# Mutations in a minibinder against a Lawsonella YgjP-like protein

The target is the YgjP-like metallopeptidase domain-containing protein from Lawsonella.

Target sequence: MEVRRSSRRRKTIAGRIEGDRVIVMVPARLSAQAEERAVASMVEKLRKQQRRKHARQTMDGAELFAYVHQLDKRYCGGKAKPAAVEWSRDVTSRWGSCSYRTRTIRLHPVLVTMPRYVLDYVIVHELCHLTVPGGHTEAFWQAVATYPKTERARGYLEAASRYELH

Starting binder sequence: SLDDLSDDEKIDFIFRAKLGYPEEEIELLKEFLRSDDDDEFVMILDDNGNYISFNRSEFRRFIRRYL

Co-folded model of the target and the binder:
């Protein structure tokens, strides 16, 4: 959380979320007590709105299935053709899993709290297990790299793993 | 007529003409309404000097019903 004090503000306070940080812009002339109350109120409202936004982005099973097949067409040429897709905490990696035998993709529900490009990366990663069997070979990573934001998404997930390990 | 004013014109009427807000803050309120980011709130002062908070839809409703 960051508080920015501005001498150009007299009557307004603004707040927003940038990534996972709350930014609150306040008048520099505001008393310390008034600032503390306004900042606390703003943080509460922003966090509540963020939770509502993430809840609205949650796809049900049928929506998720359709979305995963859309990404299959876009990035895998429609060749992965998963038979089932589900939200599950019972995943073999931290974020997802793929069963080649049953053609089932499982995605950890925590992904709905992350940026959409991260969710899309995990989906493409799991789809590539259906098109390039044999684990994490060079061919596998070349297939995943067709998704343009692969490195950005991997960076996000590496950071998220470090915070969760503590 | 106030009913024919755009949201920007309503903000000008309310905050510049009626409430005397500084121009910089009037422009910030206009930008707030134009943003698509639901992760934003603004607070403005009421008649008693207390802050009232709005998300974008609440603020849009406020200016449209102000008359």

All structures and binding effects described here are computed predictions, and none has been measured.

## D38S and Y51E

The design carrying D38S and Y51E scores far below the starting binder, which remains the current lead. On the binder's second strand, Tyr51 lies against target Lys11, Thr12 and Ile13, whereas Glu51 leaves that patch and hydrogen-bonds to target Ser41. Binder loop residue 38 loses a marginal contact with target Gln49, and links to target Arg8 and the Ile17 backbone also disappear. Losing the aromatic ring is a plausible cause, although neither mutation is tested alone.

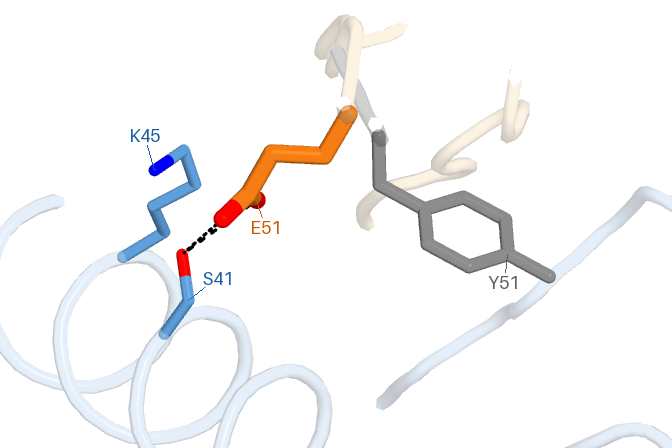
Y51E near target Ser41 and Lys45, with the earlier binder laid onto the new pose, the old side chain gray, the new one orange and target residues blue. Dashes in these pictures mark polar contacts in a single prediction; the text follows the consensus of the predictions, so the two can differ.

## D38E

D38E scores about level with the current lead and is not kept. The longer acidic side chain reaches from the binder loop to form a salt bridge with target Arg56. Meanwhile, binder Glu24 loses target Arg8 and binder Tyr51 loses target Thr12, which may offset the gain.

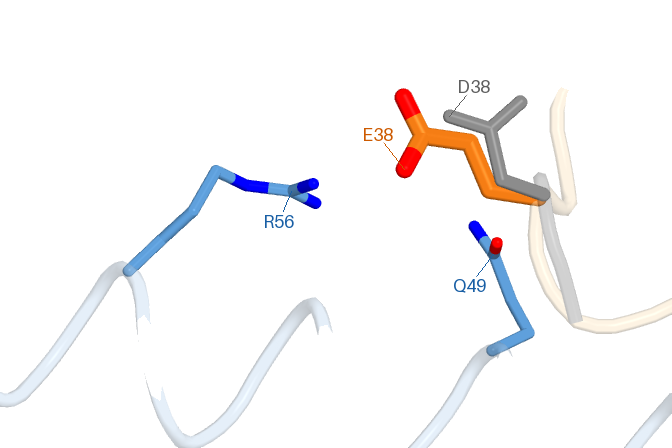
D38E with target Gln49 and Arg56.

## Y51I

With Y51I alone, the design scores far below the current lead. The binder cannot be placed reliably on the target, so its new contacts are unknown. A short, branched side chain probably cannot replace a flat ring across target Lys11, Thr12 and Ile13, despite being hydrophobic.

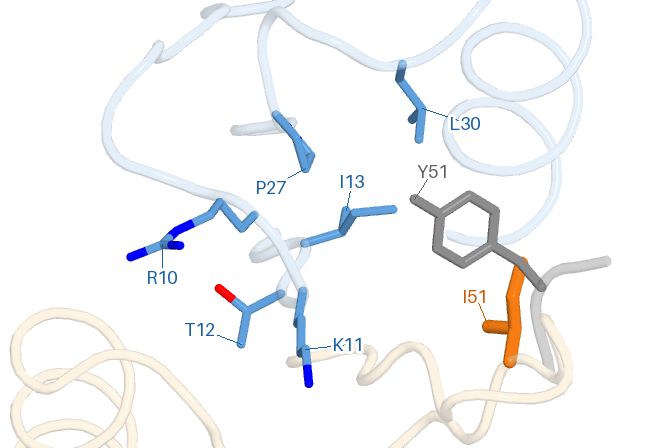
Y51I beside target Lys11, Thr12, Ile13 and Pro27.

## D39N and L45V

Together, D39N and L45V score below the current lead. In the binder loop, Asn39 keeps the backbone hydrogen bond and packing with target Ile17, but the neutral amide gives up the salt bridge to target Lys53. On the binder's first strand, Val45 still touches target Lys11 and adds a backbone hydrogen bond to it. Binder Glu24 and Tyr51 also lose target Arg8 and Lys11, respectively, so the decline has no single clear source.

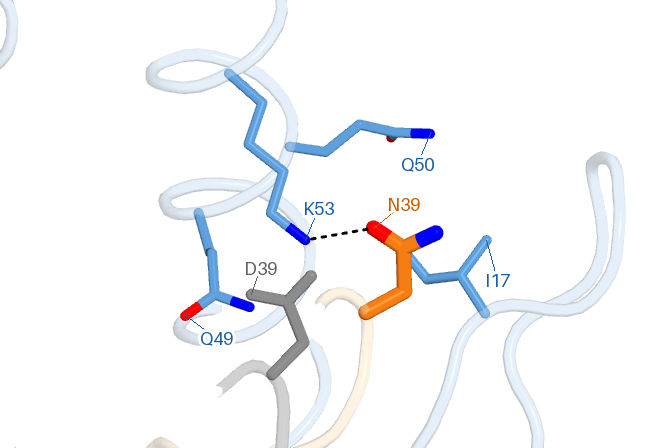
D39N with target Ile17, Gln49, Gln50 and Lys53.

## M43F

The M43F design scores below the current lead. Met43, on the binder's first strand, pairs with the backbone of target Ile13 and nestles among target Ile13, Ser41 and Met42. Phe43 keeps these contacts and reaches target Lys45, but binder Glu24 loses its salt bridge and binder Tyr51 loses target Lys11. The rigid ring may fit this space less comfortably than flexible methionine.

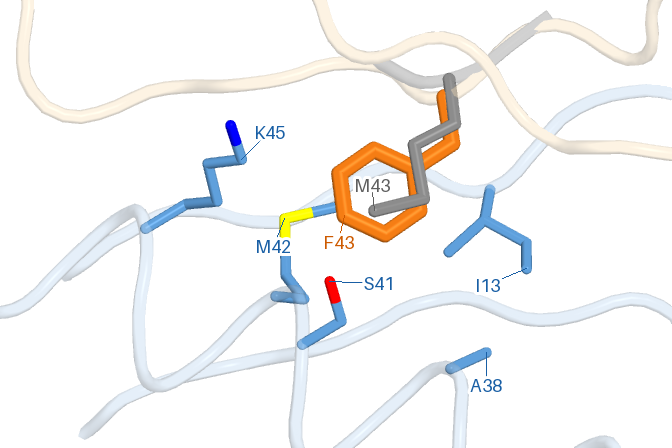
M43F among target Ile13, Ser41, Met42 and Lys45, with the earlier binder laid onto the new pose.

## E24W and E25Y

Combining E24W and E25Y gives a design that scores far below the current lead. Both residues sit on the binder's second helix, where Glu24 forms a salt bridge with target Arg8. Binder Glu25 hydrogen-bonds to the backbone of target Arg10, Lys11 and Thr12, as well as the Thr12 side chain. The variant has no dependable bound arrangement, and bulky, uncharged rings are probably a poor match for this basic loop.

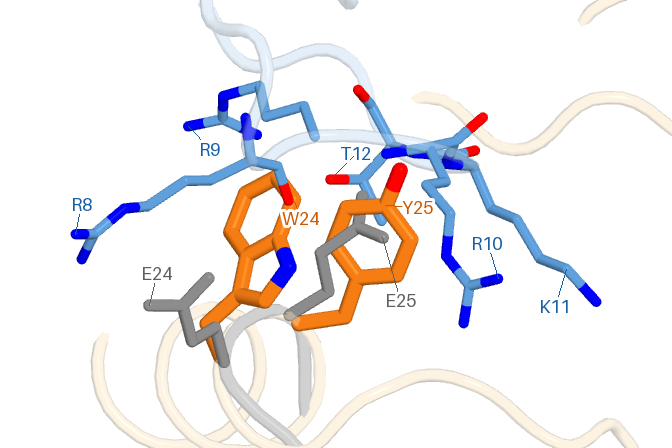
E24W and E25Y beside target Arg8 through Thr12, with the variant laid onto the earlier design's pose.

## Y21F and Y51W

The design with Y21F and Y51W scores above the current lead and replaces it. Phe21, in a binder loop, retains the packing against target Lys11 and Thr12, while binder Trp51 covers target Lys11, Thr12 and Ile13 as tyrosine did. Binder Leu45 gains a backbone hydrogen bond with target Lys11 and binder Asn55 bonds to target Gln49, although binder Ser53 loses its hydrogen bond to target Lys45. The new rings may seat the binder more snugly, but their contributions cannot be separated.

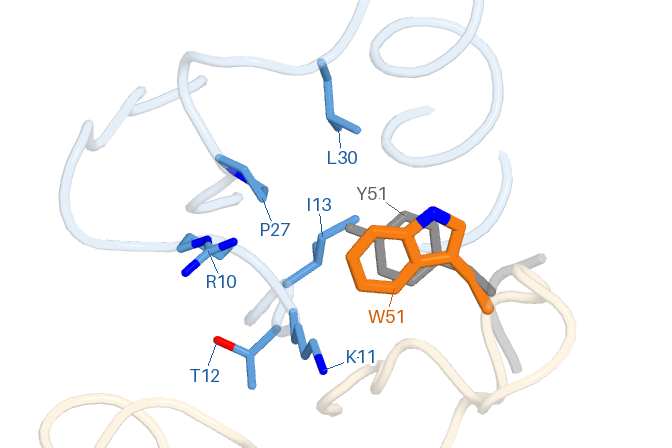
Y51W with target Lys11, Thr12, Ile13, Pro27 and Leu30.

## E25T and D38S

E25T with D38S scores far below the current lead. No reliable complex is predicted. Threonine lacks the charge and reach with which binder Glu25 engages target Arg10 through Thr12, a likely source of the loss. Binder Asp38 bonds to target Gln49 through its backbone, which serine could also do, but a contribution from D38S cannot be excluded.

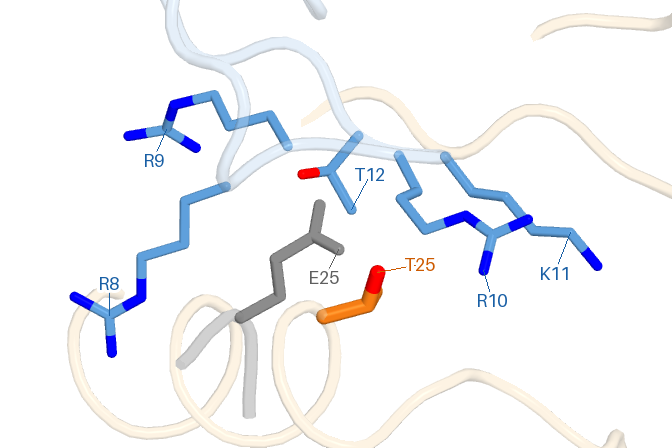
E25T beside target Arg8 through Thr12.

## F21Q

On its own, F21Q scores far below the current lead. Binder Gln21 still meets target Lys11 but no longer reaches Thr12, and the backbone of binder Leu19 loses its hydrogen bond to target Lys11. An aromatic ring, whether tyrosine or phenylalanine, appears to support this loop better than a flexible polar chain.

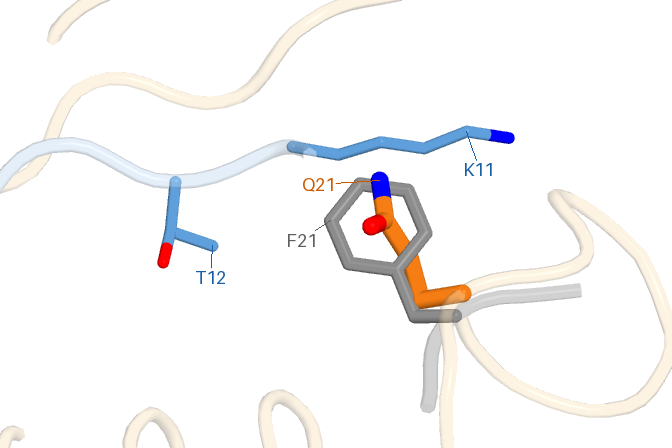
F21Q with target Lys11 and Thr12.

## F41A

F41A scores above the current lead and is carried forward alongside Y21F and Y51W. On the binder's first strand, Phe41 contacts Met42, Lys45, Leu46 and Gln49 of the target helix. Ala41 keeps only Met42 and Leu46 of these, along with the backbone pairing to target Gly15.

Elsewhere, binder Glu58 forms a salt bridge with target Lys45, binder Trp51 reaches target Pro27, and the backbone of binder Glu40 replaces binder Asn55 as a hydrogen-bond partner of target Gln49. Removing the ring may let the surrounding surfaces settle closer together.

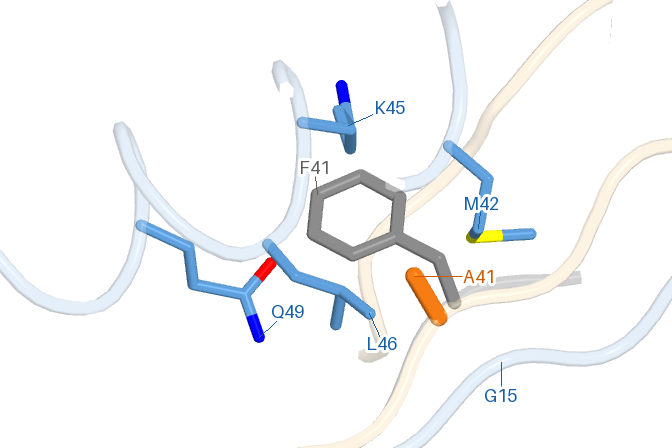
F41A with target Gly15, Met42, Lys45, Leu46 and Gln49.

## M43N

The design bearing M43N scores far below the current lead. Binder Asn43 preserves the backbone pairing and packing with target Ile13 but loses target Met42. A short polar amide seems ill suited to the space between these hydrophobic side chains.

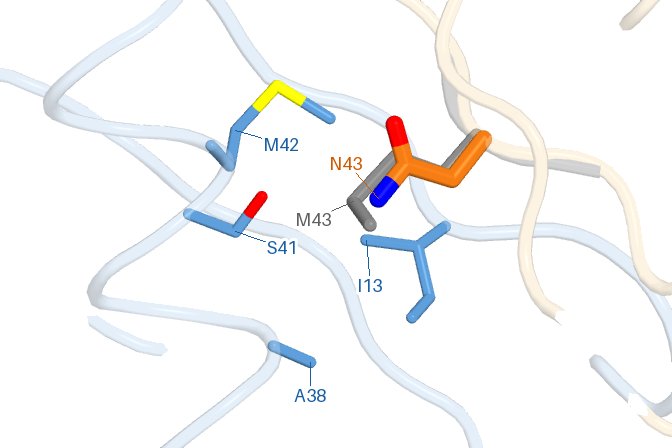
M43N among target Ile13, Ala38, Ser41 and Met42.

## G20E and M43V

With G20E and M43V, the design scores far below the current lead. Binder loop residue 20 only grazes target Lys11 before and after, and binder Val43 retains methionine's partners. Binder Trp51 shifts from target Pro27 to Leu30, and binder Ser53 from target Lys45 to Ser41. These modest changes do not explain so large a drop, which might reflect valine's shorter reach or the loss of glycine's backbone freedom.

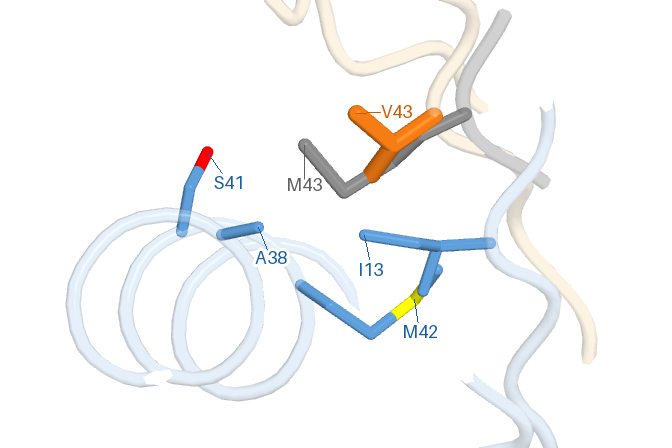
M43V with target Ile13, Ala38, Ser41 and Met42.

## E24D and E25D

The pair E24D and E25D scores about the same as the current lead and is not adopted. Binder Asp24 still touches target Arg8, and binder Asp25 reproduces the hydrogen bonds to target Arg10, Lys11 and Thr12. Binder Pro22 and Leu28 gain packing against the target loop, while binder Leu19 and Asp38 lose hydrogen bonds. At position 25, the carboxylate appears to matter more than the exact chain length.

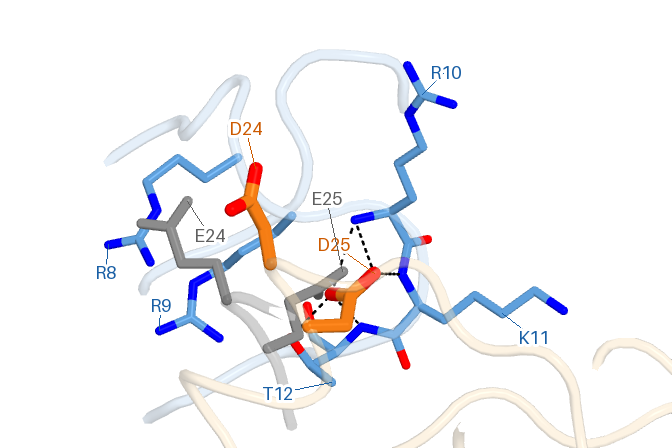
E24D and E25D beside target Arg8 through Thr12.

## D38E revisited

Made on the current lead, D38E again scores neither clearly above nor below it, and Asp38 stays. Binder Glu38 keeps the backbone hydrogen bond to target Gln49 and adds the salt bridge to target Arg56. This time no other contact is lost, suggesting that the bridge itself adds little to predicted binding.

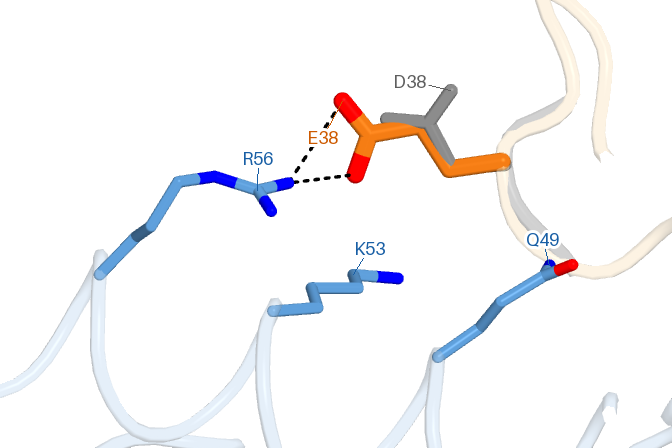
D38E with target Gln49, Lys53 and Arg56.

## M43I and W51E

M43I combined with W51E scores below the current lead. Binder Ile43 maintains methionine's contacts and adds target Ser41. Binder Glu51 hydrogen-bonds to that same serine but abandons the target Lys11, Thr12, Ile13 and Pro27 surface that tryptophan covers. The result fits a preference for a ring at position 51, although M43I may also contribute.

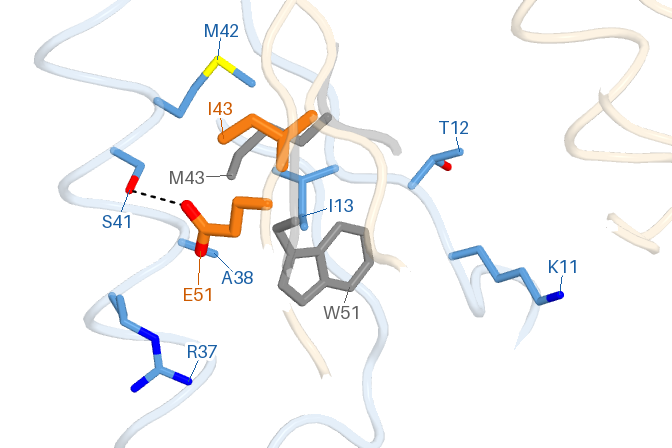
M43I and W51E with target Lys11, Thr12, Ile13, Ser41 and Met42.

## E25S

The single mutation E25S scores far below the current lead. Binder Ser25 only brushes target Lys11 and Thr12, and the glutamate's hydrogen-bond network is gone. Binder Leu19 also loses its bond to target Lys11, and binder Phe21 loses target Thr12. The acidic side chain therefore seems to anchor neighboring contacts as well as its own.

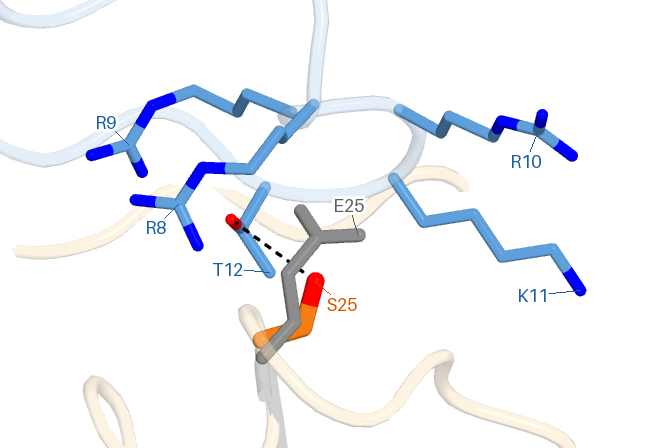
E25S beside target Arg8 through Thr12.

## Final design

The best design carries Y21F, F41A and Y51W. It scores far above the starting binder, and its interface is predicted with confidence.

Final binder sequence: SLDDLSDDEKIDFIFRAKLGFPEEEIELLKEFLRSDDDDEAVMILDDNGNWISFNRSEFRRFIRRYL

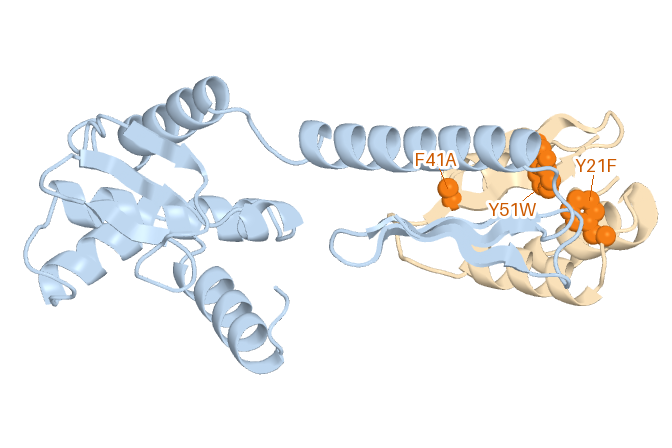
The whole final complex, with the target pale blue, the binder pale orange and the side chains changed by Y21F, F41A and Y51W as orange spheres.

## What the target wants from a binder

The predictions favor a binder that pairs along the target's backbone, with binder residues 39, 41, 43 and 45 facing target Ile17, Gly15, Ile13 and Lys11, respectively. Within this stretch of the binder, small alanine is preferred to phenylalanine at position 41, and flexible, hydrophobic methionine fares best at position 43.

Around the target's Arg10 to Ile13 segment, the predictions favor a carboxylate at binder position 25, either glutamate or aspartate, and aromatic rings at binder positions 21 and 51. Phenylalanine and tryptophan are the best pairing tried.

Predicted binding suffers when the binder loses the acid at 25, has a nonaromatic residue at 21 or 51, or takes a polar amide or rigid ring at 43. Extra contacts alone are a poor guide, since a salt bridge to target Arg56 brings no clear computed benefit, whereas trimming binder residue 41 does.